# Mutating a minibinder against a WbuC-family cupin

The target is a cupin fold metalloprotein of the WbuC family from Campylobacter fetus.

Target sequence: MKDFINFKRDQKALTPSFFSGDSGIINKEDIENLKIYAKNNKTTARLNLFSSSDDILQYMLICHPYKKDIKCKKFKNQASIYTIIEGEIEFNLYDDDLNLEKSFILGKYNFSIRIPKNKFYKFIMKSDLAVFIEMRNGPYTKEHKVELSW

Starting minibinder: GLEKYREEVIEAAKYLGDEVKAIVELQLEVIDAGEVTDAQAEQLMVYLEQLWGFAGKTKNPVAEAAYIQLREVIQDLLYKLDPEYFDYGSD

Predicted structure:
């Protein structure tokens, strides 16, 4: 089902992802339709304001329609920014010895967090649904992500 | 190592019916081989779409979780075994 003006489904993306191409706009209807899609299919889904893995600007508007266990990870040579739109997300940042260093909740008080490159962090949903933006400098490669078992 | 996925697929299948039989068989075939052909990857993507539909329609929370588990195994297998399949998000 095609619910998003100016976005195209990418059949090679393993999570349902809809790409704007070279230009695009996310409006309120797009956000609501993303939430409906994610809830109806009980899956994470994304609106991506970029065209390919080679883009230097990676910007994703994401809906998690249920609490998901997301592993602790870091991105080599890439910084990330998360901005909350709906719901609450706890970010736990870890030092190089994997001890908890800082903890923040995005939601009512904090709206955005920047996570430096090479910093381990864990994303924890504190609400039953979250809508948020994830940004990362491109290009995308699988080798940038280092993921832990927890 | 793909043995953890075999355990996950077999466990999820216990809670589901004949509608996932072909899906489970292909997942186990790919797990056993440790590789995926282009035709198998395309078929796994078709099954992934079906599993999204099954999870969305069921009112049984045990079946819902099992469908999601089968989806996640497909996603992990394709991510690991086929460079053409990707996931930009960290989630």
């Amino acid at each position: 089902m095609k619910d998003f003006i100016n976005f195209k489904r990418d059949q090679k993306a393993l999570t349902p992802s809809f790409f704007s191409g070279d230009s695009g706009i996310i409006n309120k209807e797009d956000i609501e339709n993303l939430k409906i899609y994610a809830k109806n299919n009980k899956t994470t889904a994304r609106l991506n304001l970029f065209s390919s893995s080679d883009d230097i600007l990676q910007y994703m508007l994401i809906c998690h329609p249920y609490k998901k266990d997301i592993k602790c990870k870091k991105f080599k040579n890439q910084a990330s920014i998360y901005t909350i739109i709906e719901g609450e997300i706890e970010f736990n940042l870890y030092d190089d010895d994997l001890n908890l260093e800082k903890s923040f909740i995005l939601g009512k008080y904090n709206f955005s967090i920047r996570i430096p490159k090479n910093k381990f962090y864990k994303f924890i949903m504190k609400s039953d649904l979250a809508v948020f933006i994830e940004m990362r400098n491109g290009p995308y490669t699988k080798e940038h992500k280092v993921e832990l078992s927890w | 190592g793909l043995e953890k996925y075999r355990e996950e697929v077999i466990e999820a299948a216990k809670y589901l019916g004949d509608e996932v039989k072909a899906i489970v068989e292909l997942q186990l075939e790919v797990i056993d081989a440790g590789e995926v052909t282009d035709a198998q990857a395309e078929q796994l993507m078709v099954y992934l779409e079906q599993l999204w539909g099954f999870a969305g329609k069921t009112k049984n929370p045990v079946a819902e979780a099992a469908y999601i588990q089968l989806r996640e195994v497909i996603q992990d297998l394709l991510y690991k075994l086929d460079p053409e399949y990707f996931d930009y998000g960290s989630d």

All structures and binding outcomes described here are computed predictions, not measurements.

## Round 1: F86K

F86K ranks better than the starting design and becomes the running best. In the binder's C-terminal loop, F86 packs against target D10, K12, A13 and Y140. Lysine keeps the main-chain hydrogen bonds to target K12 and L14 and lies against S53 and Y140. A flexible, charged side chain may suit this fairly polar patch better than a ring.

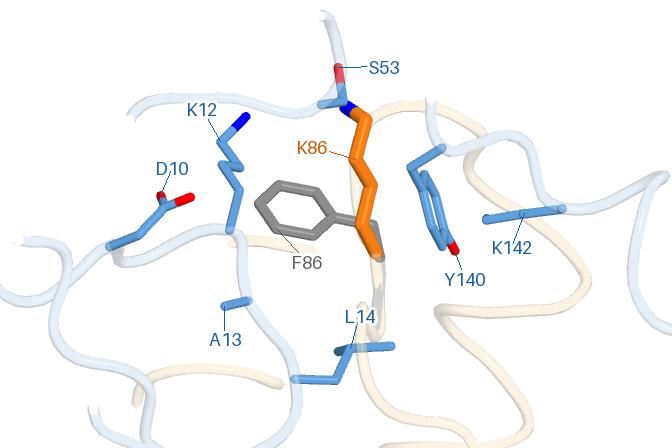
F86K near target D10, K12, L14, S53 and Y140, with the old side chain gray, the new one orange and target residues blue. Here and below, any dashes link polar atoms that lie close in one sampled model; a bond that most other predictions lack is treated as absent in the text.

## Round 2: L48Y/D91S

L48Y/D91S ranks far worse, and the running best stands. Y48, in binder helix 3, hydrogen-bonds to the backbone of target L14, while binder Q75 loses its own bond there. At the C-terminus, serine trades the aspartate's salt bridge to target R46 and hydrogen bond to H64 for contacts with F123, F132 and E134. Binder E49 also loses its salt bridge to target R9. The lost charge pairs may matter, but either mutation could be responsible.

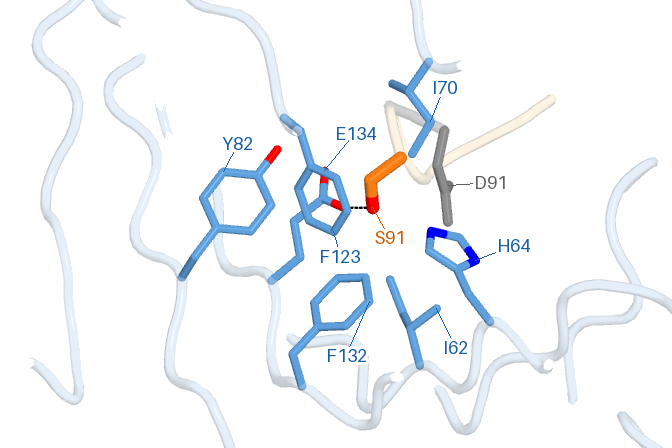
D91S among target H64, F123, F132 and E134.

## Round 3: W52F/Y88W

W52F/Y88W ranks better, and both mutations are carried forward. In helix 3, F52 gives up a hydrogen bond to target T43 but packs against P16, N41 and T43. In the loop, W88 retains the tyrosine's packing on target F19, F50, S53 and Y140, adds S52, and hydrogen-bonds to D10 instead of the S53 backbone. The larger indole plausibly fills this aromatic pocket better, though its share of the gain is unknown.

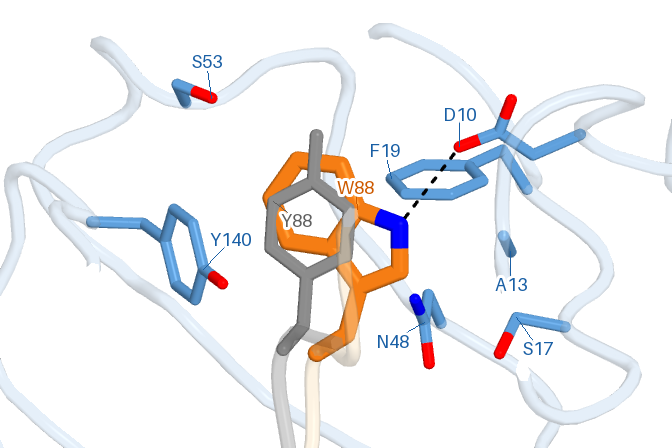
Y88W beside target D10, F19, S53 and Y140.

## Round 4: A22D

A22D ranks about the same and is not kept. Neither side chain at this helix 2 position makes lasting contact with the target. Elsewhere, binder D91 loses a salt bridge to target K68 at no evident cost.

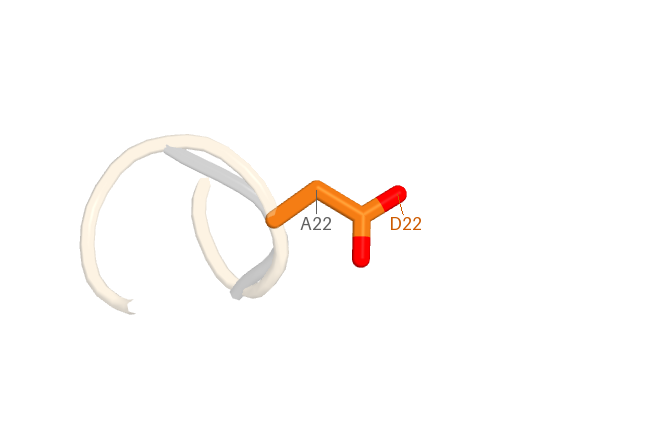
A22D, with no target residue close enough to draw.

## Round 5: K86L/G89Y

With K86L/G89Y, the design ranks far worse, so both are dropped. L86 preserves the main-chain bonds to target K12 and L14 but packs on K142 instead of Y140. Y89 presses against target R46 and M60, which glycine only grazes. The loop may need glycine's small size or flexibility, although losing the lysine could also explain the result.

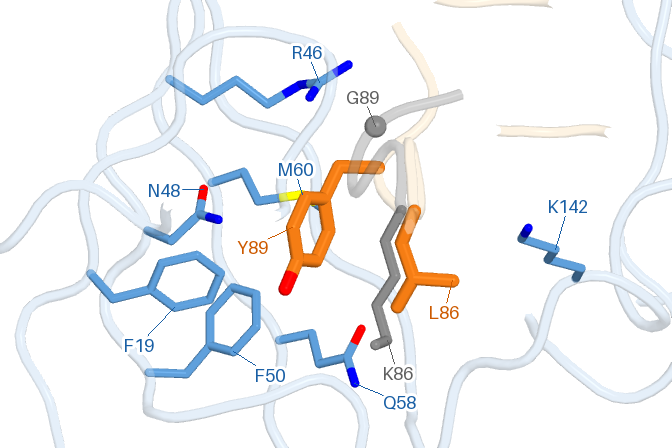
K86L/G89Y with target F19, R46, M60 and K142.

## Round 6: Q75I/Y85Q

Q75I/Y85Q ranks far worse and is set aside. Isoleucine in helix 4 still packs on target L14 but cannot reproduce the glutamine's hydrogen bond to its backbone. In the loop, Q85 also touches L14, yet loses the tyrosine's packing on target K12 and the main-chain bond to K142. Both changes plausibly loosen the hold on the target's K12–L14 loop.

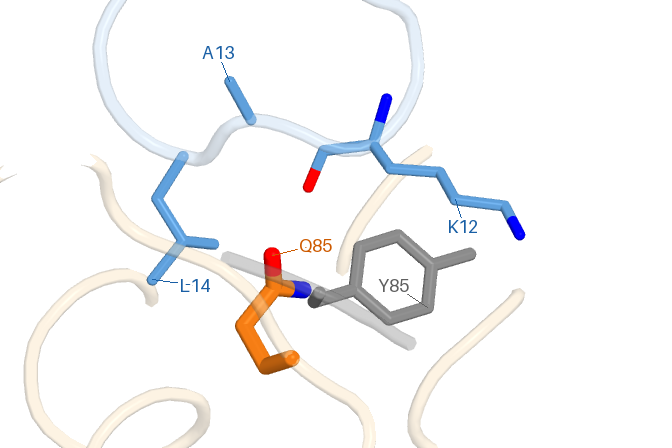
Y85Q next to target K12, A13 and L14.

## Round 7: L48I

L48I leaves the ranking essentially unchanged, and leucine stays. The branched isoleucine only brushes target L14, where leucine packs against it. That contact from helix 3 seems to contribute little.

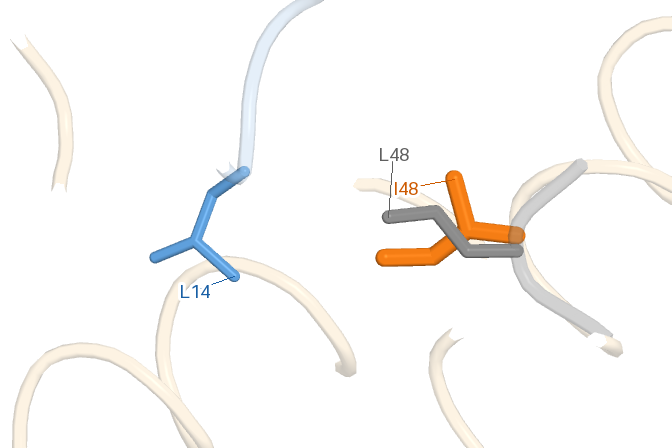
L48I beside target L14.

## Round 8: G56F/Y85E

The G56F/Y85E pair ranks far worse and is discarded. F56 adds packing from helix 3 onto target K42, but neighbouring binder A55 loses its backbone hydrogen bond to that lysine. E85 leaves target K12 and L14 for Y140, T141 and K142, and binder Q75 and Y79 stop packing on L14. Uncovering this hydrophobic side chain is a plausible cost, though bulk at position 56 may also hurt.

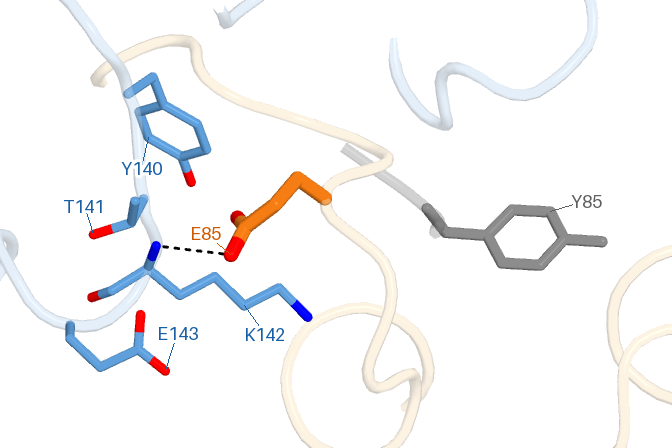
Y85E near target Y140, T141 and K142, with the old binder laid onto the new pose.

## Round 9: P83Q

P83Q makes no real difference to the ranking, so proline remains. Both residues sit at the fringe of target K142, and this loop position apparently does not need proline's rigidity.

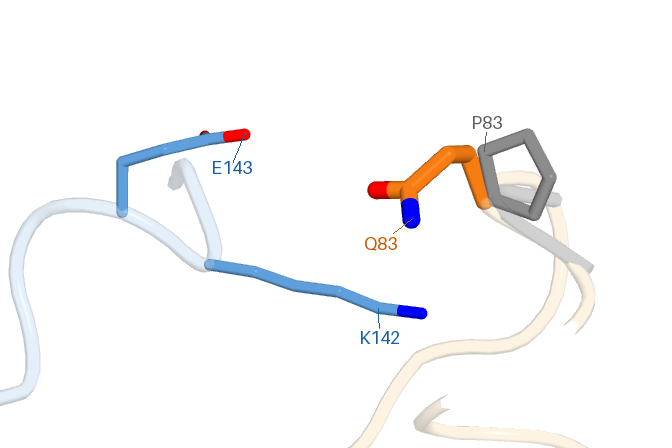
P83Q near target K142 and E143.

## Round 10: G56E/Y85F

G56E/Y85F ranks far worse, leaving the running best in place. E56 hardly reaches target N40. F85 keeps the packing on target K12 and the main-chain bond to K142, but both it and binder L78 lose contact with L14. As in round 8, L14 loses cover and glycine 56 is replaced, so the tyrosine's hydroxyl cannot be singled out.

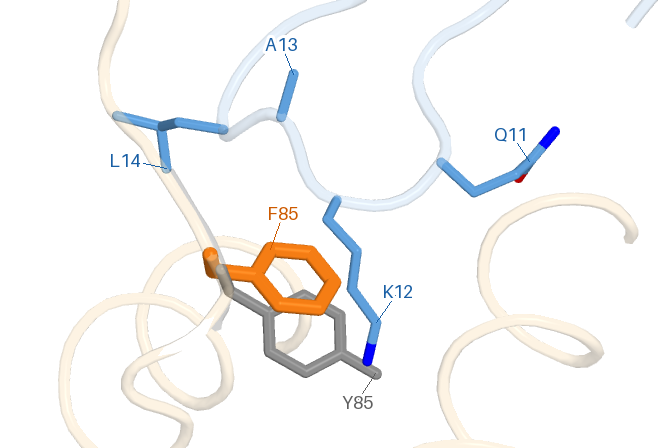
Y85F alongside target Q11, K12, A13 and L14.

## Round 11: E49L/I68M

E49L/I68M ranks level with the running best and is not adopted. Leucine in helix 3 removes the salt bridge to target R9, while the longer methionine in helix 4 packs onto target K42 and Y66. The effects may cancel, or both may be small.

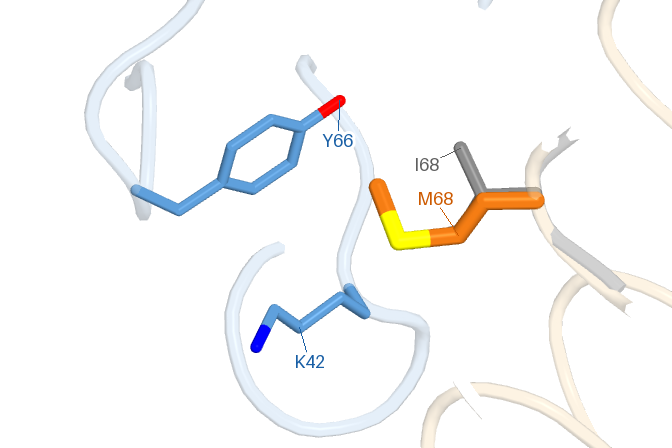
I68M with target K42 and Y66.

## Round 12: R71K/K86Y

R71K/K86Y ranks far worse, and neither mutation is retained. From helix 4, R71 hydrogen-bonds to target Y66 and the backbone of N41 and K42, whereas lysine finds no stable partner. Y86 packs on target K12 and L14, but its main-chain bonds to them pass to binder D87. The pose shifts, and binder Y79 and D82 lose their backbone bonds to target K142. This slip in the loop's register may be the main cost.

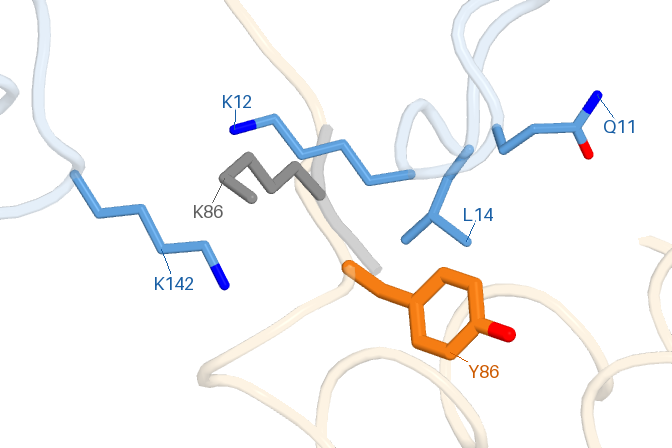
K86Y near target K12, L14 and K142, with the old binder laid onto the new pose.

## Round 13: R71S/D87N

R71S/D87N ranks better and becomes the running best. Serine also forfeits the arginine's contacts, which suggests their loss alone does not explain round 12. Binder A55 now packs on target K42, and binder I68 on K42 and Y66, perhaps because the smaller residue leaves room. In the loop, N87 replaces the salt bridge to target R46 with a neutral hydrogen bond, loses the bond to T15 and keeps its backbone bond to Y140. The contacts do not clearly account for the gain or assign it to either mutation.

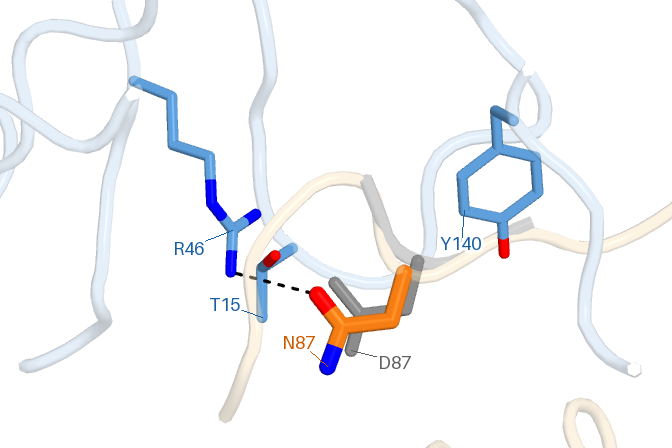
D87N among target T15, R46 and Y140.

## Round 14: K86R

K86R ranks about the same, so lysine is retained. Arginine keeps the main-chain bonds and the packing on target Y140, adding a salt bridge to D10 and packing on K12. Either long, basic side chain seems to serve, with no evident reward for the extra charge pair.

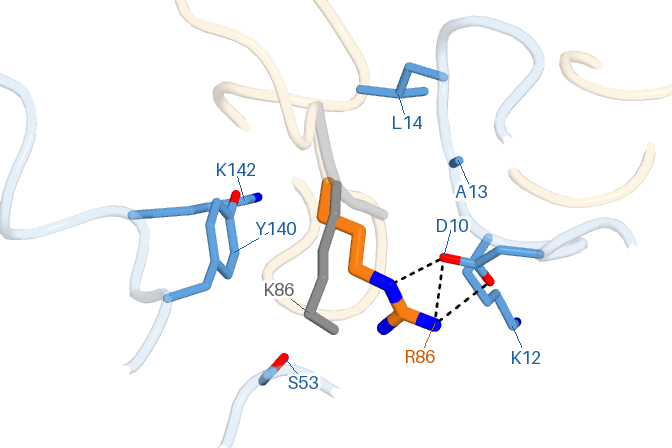
K86R with target D10, K12, L14 and Y140.

## Round 15: Y79E

The ranking holds steady with Y79E, which is not carried forward. Glutamate in helix 4 still packs on target L14 and keeps the backbone bond to K142. It trades packing on K142 for a salt bridge to K145, apparently an even exchange.

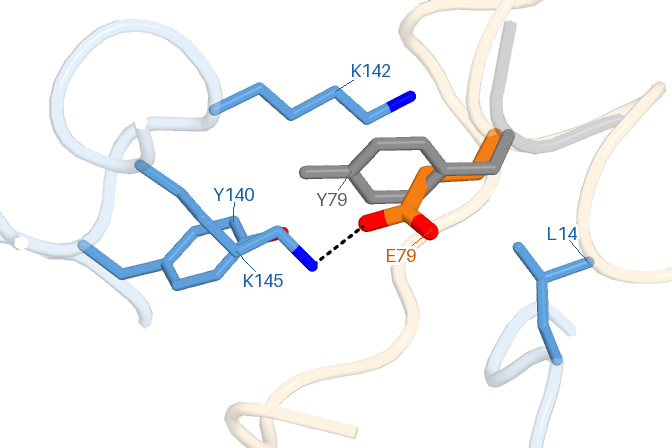
Y79E near target L14, K142 and K145.

## Round 16: L78F/S90E

L78F/S90E ranks far worse and is rejected. F78, in helix 4, packs on target L14 much as leucine does. Near the binder's tip, S90 hydrogen-bonds to target Y82 and E134. Glutamate instead bonds to H64 and pushes among I70, F123 and F132, with its charge close to E134. Burying an acid beside another acid is the likelier problem, although F78 is not tested alone.

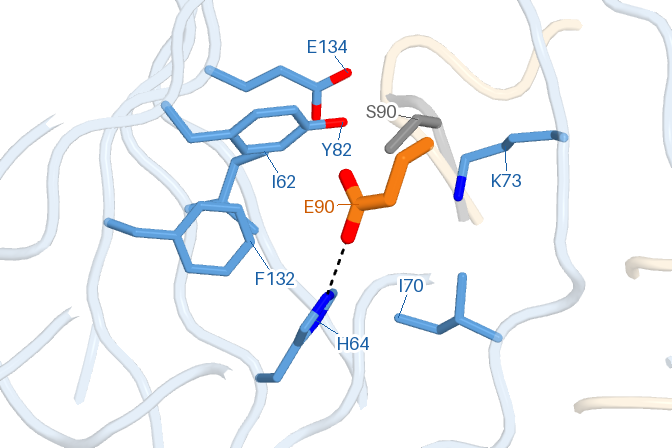
S90E among target H64, I70, Y82, F132 and E134.

## Round 17: E72W

E72W ranks no differently, and glutamate stays. Tryptophan in helix 4 maintains a hydrogen bond to target Y66 and adds packing against it, without apparent benefit.

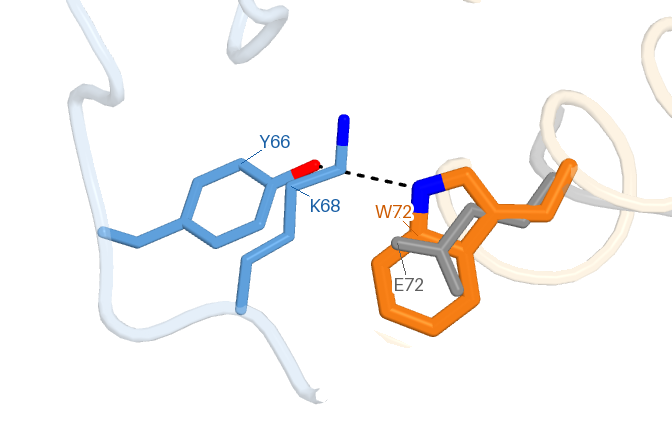
E72W beside target Y66 and K68.

## The final design

The best design comes from round 13 and carries W52F/R71S/F86K/D87N/Y88W. It ranks far better than the start, and its interface is predicted with confidence.

Final sequence: GLEKYREEVIEAAKYLGDEVKAIVELQLEVIDAGEVTDAQAEQLMVYLEQLFGFAGKTKNPVAEAAYIQLSEVIQDLLYKLDPEYKNWGSD

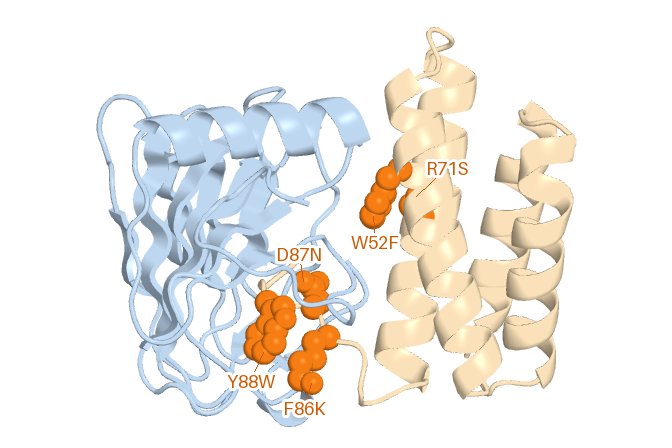
The whole final complex, with the target pale blue, the binder pale orange and side chains that differ from the start shown as orange spheres.

## What this target wants

The predictions favor a binder whose C-terminal loop stays in register, with the main chain of position 86 paired to target K12 and L14. A long, basic side chain does best there, and F86K is the only gain isolated to one mutation. The favored loop continues with N87 against target R46, a large aromatic at 88 among F19, F50 and Y140, and glycine at 89. It ends in a small, polar S90 beside target E134 and an acidic D91 paired with R46 and K68.

Around target L14, the models favor keeping binder Q75 for its hydrogen bond, with L78 and Y85 as hydrophobic cover. Binder F52 rests on target P16, N41 and T43, while A55, E64 and I68 meet K42, and a small residue is accepted at 71. Binder positions 22, 72, 79 and 83 tolerate the substitutions tried, and their extra contacts, where present, bring no predicted gain.

The predictions argue against replacing G56, G89, Y85 or D91, putting tyrosine at 48 or 86, or placing an acid at 90 next to target E134. Each of these warnings comes from paired mutations, so none is established for the single change.